Biochemist: The target is inhibitor of lysozyme (Ivy) from an unclassified Ciceribacter: MKRASLILAALLCATPQTVLSGESGRFLPRVVAESETHRESLSALVKGRRDIPIWVRSMISRDTYVALASEAIEVDGKPMELFRACEPRNCPVSEIRVLFSPDGKRAVMMSRDVDRGVTLLGDPSPAERVRLEE

The starting minibinder is: QKLSLEEKFEKIFKILEEAKDDPREVISAARWFIETNRNNPEIAEEIKKVEESDDGKLLYKFAFSKSKEELKIGAKIAVKIIKKLKEAQ

Co-folded model of the target and the binder:
Amino acid sequence: MKRASLILAALLCATPQTVLSGESGRFLPRVVAESETHRESLSALVKGRRDIPIWVRSMISRDTYVALASEAIEVDGKPMELFRACEPRNCPVSEIRVLFSPDGKRAVMMSRDVDRGVTLLGDPSPAERVRLEE
Amino acid sequence: QKLSLEEKFEKIFKILEEAKDDPREVISAARWFIETNRNNPEIAEEIKKVEESDDGKLLYKFAFSKSKEELKIGAKIAVKIIKKLKEAQ
Repeated sequence: MKRASLILAALLCATPQTVLSGESGRFLPRVVAESETHRESLSALVKGRRDIPIWVRSMISRDTYVALASEAIEVDGKPMELFRACEPRNCPVSEIRVLFSPDGKRAVMMSRDVDRGVTLLGDPSPAERVRLEE
Repeated sequence: QKLSLEEKFEKIFKILEEAKDDPREVISAARWFIETNRNNPEIAEEIKKVEESDDGKLLYKFAFSKSKEELKIGAKIAVKIIKKLKEAQ
């Protein structure tokens, strides 16, 4: 008698955040809530700006805006994640697009509304600008 | 490039399926479709009917509920509404 006892296999499950290239299908409210880096980058773009709508300036603290699942794209040969959101009850004329680098440290944004037209934030490159305004 | 209405439906159904495990995200995707197409003449009349319907009112009411049960109901309504809009085409 005796036998090999149960051997507890150590499952080395890496957390999914180590696979950043090609991220998609994420909604901005959750990403802001769960990623400090994305939250800090977005905050740096919008906080205190008077040339963007209040719903955009307050996105970090108010998650009541309408969002769509993000898309994985390539800009200048680099992977980026494109997020879309819009103003509740005013989405046809009041929207944003945000491009994040895979680690969330670089963020660039387009904000569009009737009163201001298009506002670009974060000094997007020409290629980033095309994807933001498309 | 501007998507056709048929391509917009194909895209939103894919998003709804991929988000199906998160009722809040399902609701958000449906609201995005409804609200961004409100002024699209190809579908604006059907969207107006949906927004005025009991289902449309419940969708917006449940969008920010803290109740898991209300969110699940809202997500089912969200999918139902998008299917209804597609069928009206």

Structural biologist: All structures and binding outcomes here are computed predictions, not measurements.

Biochemist: In the binder's first helix, A19 rests against target F27. Is A19H harmful or helpful?

Structural biologist: Helpful, by prediction, so this variant becomes the reference, the design we build on. Histidine keeps that contact and adds hydrogen bonds to target S24 and the G25 backbone, which probably explain the gain.

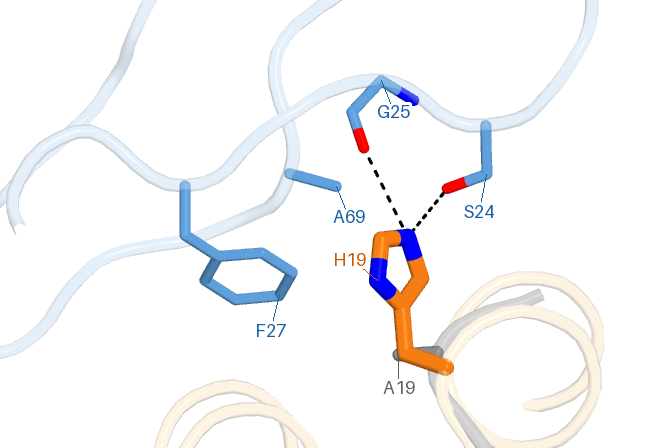
A19H beside target S24, G25, F27 and A69, with the old side chain gray, the new orange and target residues blue. Each close-up shows one of several predicted models, with close polar atoms joined by dashes; the discussion ignores those that don't recur across predictions.

Biochemist: Binder I15 touches target F27, L68 and A69. E35, in the binder's second helix, touches target P88 and C91 and hydrogen-bonds to the R89 and N90 backbone. What do I15Q and E35Y do to the complex's strength?

Structural biologist: They greatly weaken it in the prediction, leaving no reliable binding arrangement. Either lost nonpolar packing or lost hydrogen bonds could be responsible.

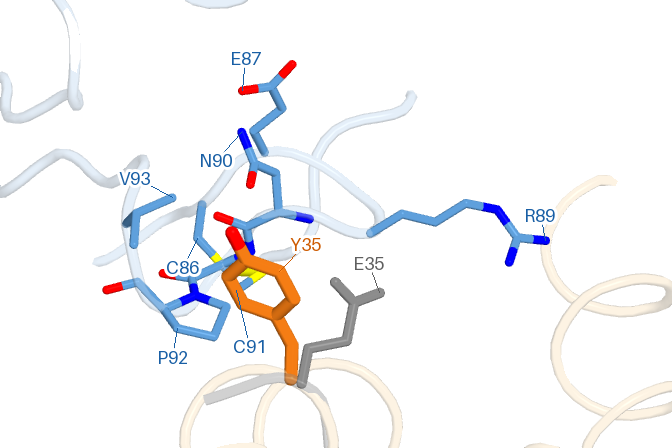
E35Y overlaid on the reference pose, near target R89, N90 and C91.

Biochemist: In the first helix, binder K14 grazes target G22, and binder E18 hydrogen-bonds to target S24's backbone. Do K14H and E18Y strengthen the hold?

Structural biologist: No, predicted binding gets far weaker. The binder's placement becomes uncertain, and neither change can be singled out.

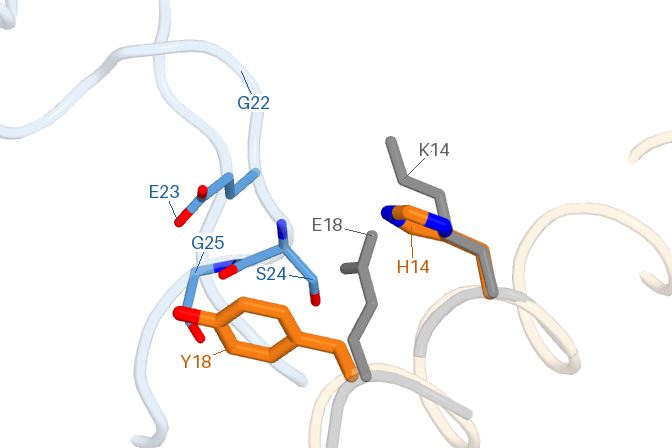
K14H and E18Y overlaid on the reference pose, near target G22 through G25.

Biochemist: Is the effect on affinity of E35M alone, replacing the glutamate that grips the target's R89 loop, positive, negative or null?

Structural biologist: Strongly negative, as modelled, with no dependable pose. Methionine has similar reach but probably cannot replace a carboxylate accepting backbone hydrogen bonds.

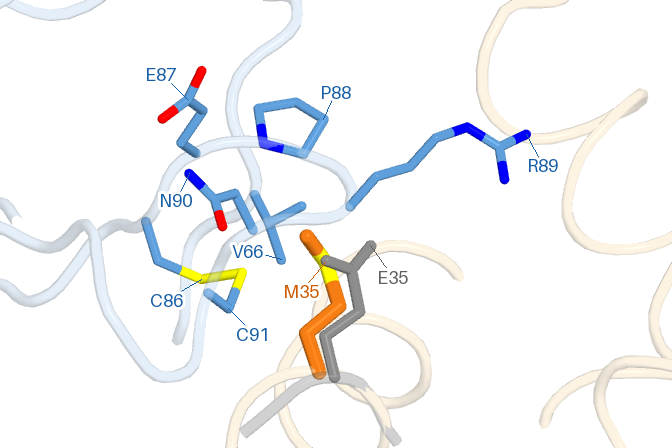
E35M overlaid on the reference pose, near target C86 through C91.

Biochemist: Is E35V, at that same loop contact, harmful or helpful?

Structural biologist: Very harmful, the prediction says, and the docking is again uncertain. Valine's short, nonpolar side chain cannot supply those bonds either.

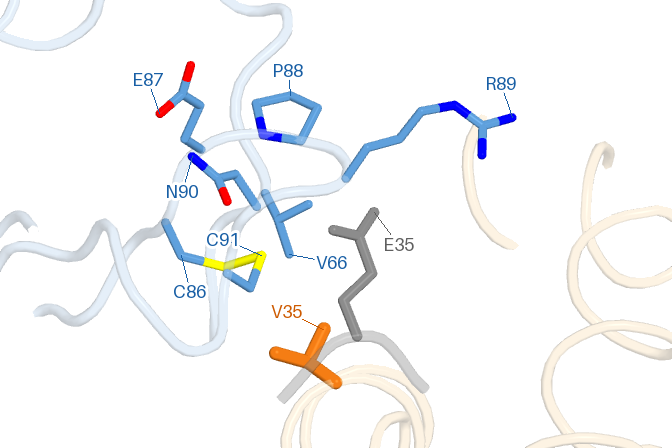
E35V with target V66 and C86 through C91.

Biochemist: Binder A29, in the second helix, touches target F27, and binder loop residue F64 touches target T64. What do A29V and F64M, with E35K at the loop contact, do to the complex?

Structural biologist: They sharply weaken predicted binding, and no trustworthy pose emerges. Losing the glutamate may suffice, so the other changes cannot be judged.

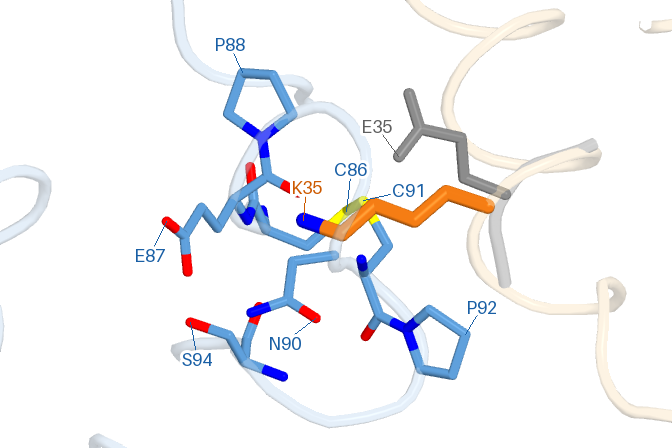
E35K overlaid on the reference pose, near target P88, N90 and C91.

Biochemist: Binder E18 contacts target S24, and R31, in the binder's second helix, lies against target V66. Do E18D and R31G strengthen the hold?

Structural biologist: Yes, predicted binding improves, making this the reference. Aspartate hydrogen-bonds to target S24's side chain, while glycine hardly reaches V66. Elsewhere, binder R24 gains a bond to target D63's backbone, and some packing shifts. Either change could drive the gain.

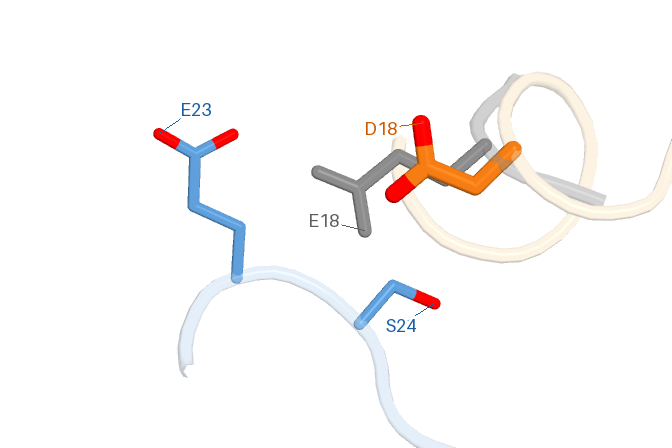
E18D with target E23 and S24.

Biochemist: Binder H19 contacts target S24, G25 and F27. Is H19Y positive, negative or null for affinity?

Structural biologist: Strongly negative, by prediction. Tyrosine keeps the G25 and F27 contacts but loses the hydrogen bond to S24, suggesting that histidine's smaller ring, with its two nitrogens, better suits this target loop.

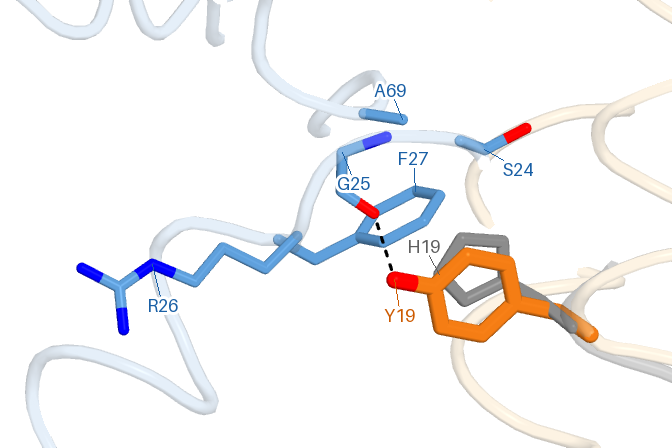
H19Y with target S24, G25 and F27.

Biochemist: The binder's terminal Q1 brushes target E134. Its second-helix E25 touches target F27 and forms a salt bridge with R30. Are Q1E and E25S harmful or helpful?

Structural biologist: Very harmful to modelled binding. Binder E1 makes no lasting contact, and S25 still touches target F27 but lacks the salt bridge. That loss is the likelier cause, though it isn't isolated.

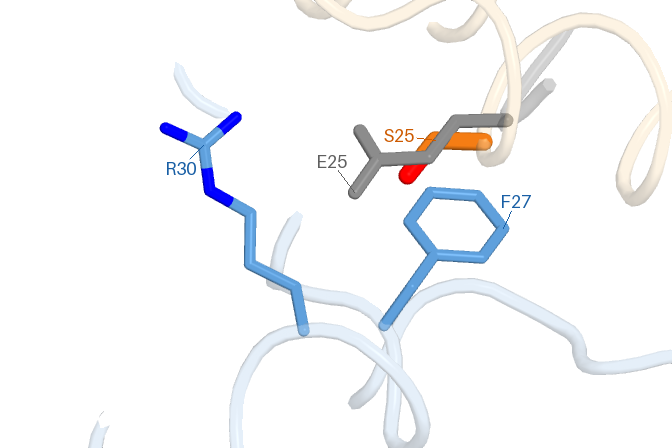
E25S with target F27 and R30.

Biochemist: Binder I15 sits against target F27, L68 and A69. What does I15V do to the complex?

Structural biologist: It is predicted to weaken it. Valine, one carbon smaller, no longer reaches target L68 and probably fills this hydrophobic patch less well.

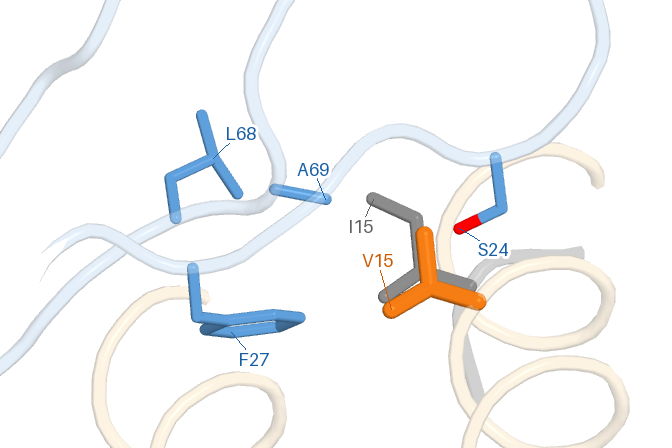
I15V with target F27, L68 and A69.

Biochemist: The binder's first-helix K11 forms a salt bridge with target E71. Its G31 skims target V66, and its neighboring W32 touches target V66 and L68. Do K11Y, G31L and W32Y strengthen the hold?

Structural biologist: Yes, computed binding strengthens, and this becomes the reference. Binder Y11 hydrogen-bonds to target E71, leucine covers target V66, and binder Y32 keeps tryptophan's partners while adding target R84 and C86. Broader packing may explain it, but the credit belongs to the combination.

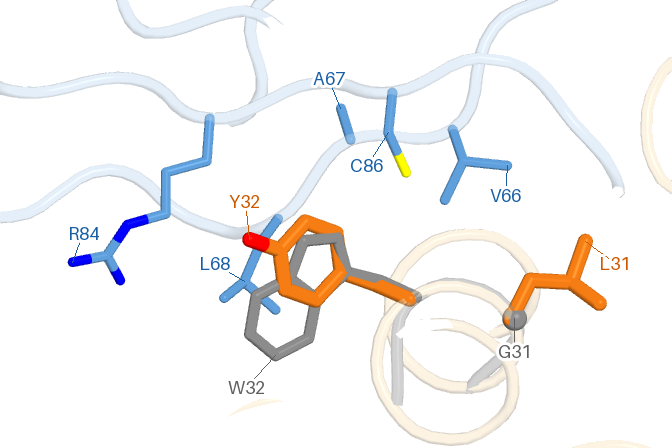
W32Y and G31L with target V66, L68, R84 and C86.

Biochemist: Binder Y32 spans that patch, and binder loop residue R38 hydrogen-bonds to target R89's backbone. Is the effect of Y32N with R38M positive, negative or null?

Structural biologist: Negative for predicted affinity. Asparagine retains only target L68, and methionine trades the hydrogen bond for contact with target P92. Binder Y11 and I15 also lose contacts, suggesting wider loosening.

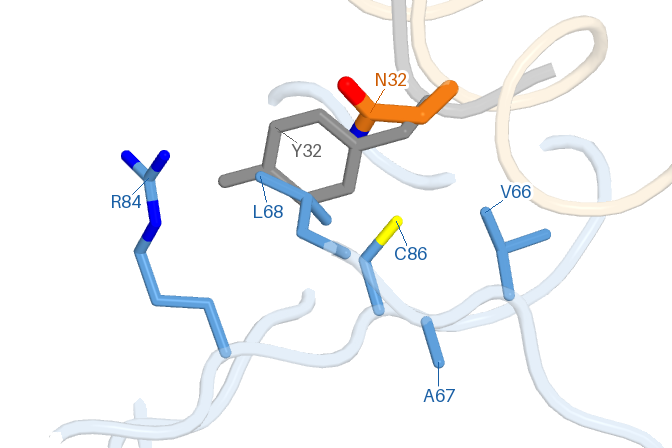
Y32N with target V66, L68, R84 and C86.

Biochemist: Binder D18 hydrogen-bonds to target S24, and binder E35 now to the backbone of target R89, N90 and C91. Are D18L and E35V harmful or helpful?

Structural biologist: Very harmful in the prediction, with no convincing placement. That resembles E35V alone, so it says little about leucine.

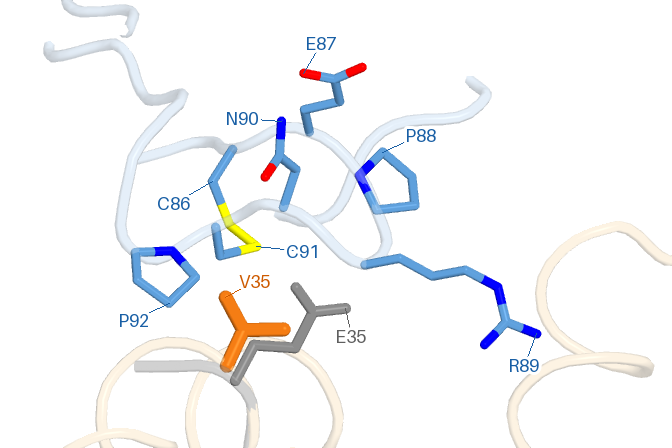
E35V overlaid on the reference pose, near target C86 through P92.

Biochemist: Binder loop residue D22 forms a salt bridge with target R30. What does D22E, together with D18A at the contact with target S24, do to the complex's strength?

Structural biologist: Nothing notable is predicted, so the reference stays. Alanine has no stable contact, and glutamate only brushes target R30. Both original interactions therefore look dispensable here.

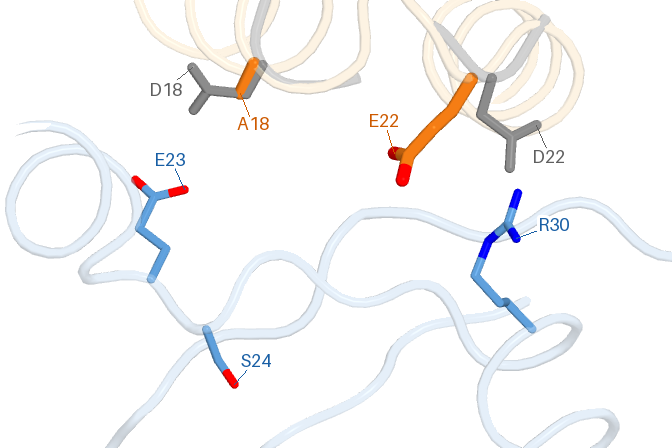
D18A and D22E with target E23, S24 and R30.

Biochemist: Binder D18 meets target S24, and binder L31 meets target V66. Do D18R and L31V strengthen the hold?

Structural biologist: No, expected binding gets weaker. Arginine scarcely reaches S24, while valine keeps V66. Among other shifts, binder H19 and Y11 lose their hydrogen bonds to target S24 and E71. Bulky arginine may disturb its neighbors, though valine could contribute.

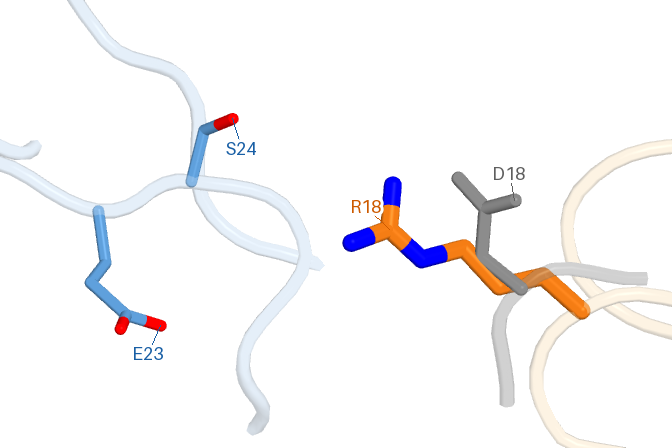
D18R with target E23 and S24.

Biochemist: Binder E35 and R38 both bond to the backbone of the target's R89 loop. Is the effect of E35A with R38Q positive, negative or null?

Structural biologist: Negative for computed affinity. Alanine touches target C91 and glutamine target P92, without those hydrogen bonds. The drop is milder than with other E35 replacements, perhaps because alanine is easier to accommodate, but the contacts don't settle that.

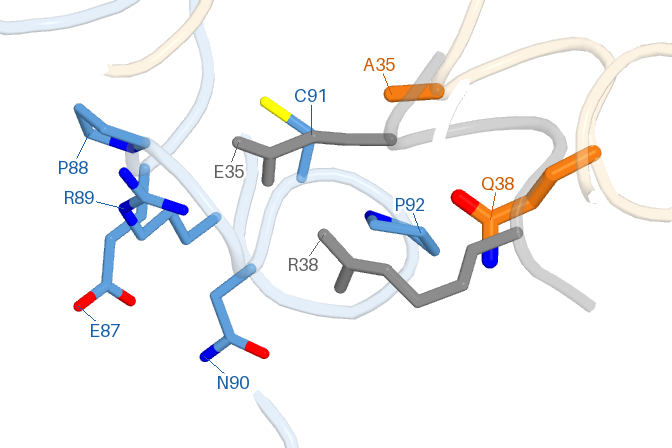
E35A and R38Q with target E87 through P92.

Biochemist: Which design is best overall?

Structural biologist: The one carrying K11Y, E18D, A19H, R31L and W32Y, predicted to bind far better than the start: QKLSLEEKFEYIFKILEDHKDDPREVISAALYFIETNRNNPEIAEEIKKVEESDDGKLLYKFAFSKSKEELKIGAKIAVKIIKKLKEAQ

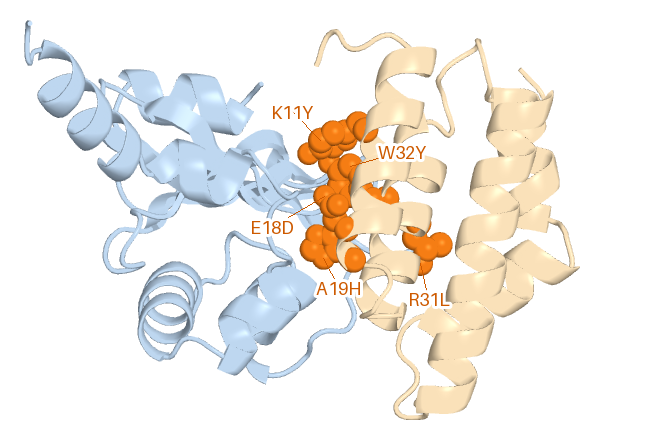
The final complex, with the target pale blue, the binder pale orange and side chains that differ from the start as orange spheres.

Biochemist: What does this target want from a binder?

Structural biologist: The predictions favor hydrogen bonds to two target loops, with nonpolar packing between them. Binder position 35 wants glutamate for the backbone of target R89 through C91, and position 19 wants histidine for target S24, G25 and F27. Isoleucine at binder position 15 covers target F27, L68 and A69.

With evidence only from combined changes, they also favor an acidic binder residue at 25 facing target R30, tyrosines at 11 and 32, leucine at 31 over target V66, and possibly arginine at 38. Binder positions 18 and 22 look more tolerant, although every variant putting tyrosine, leucine or arginine at 18 fares worse. In the binder, the predictions argue against replacing E35, putting tyrosine at 19, shortening I15 or giving up the E25 salt bridge.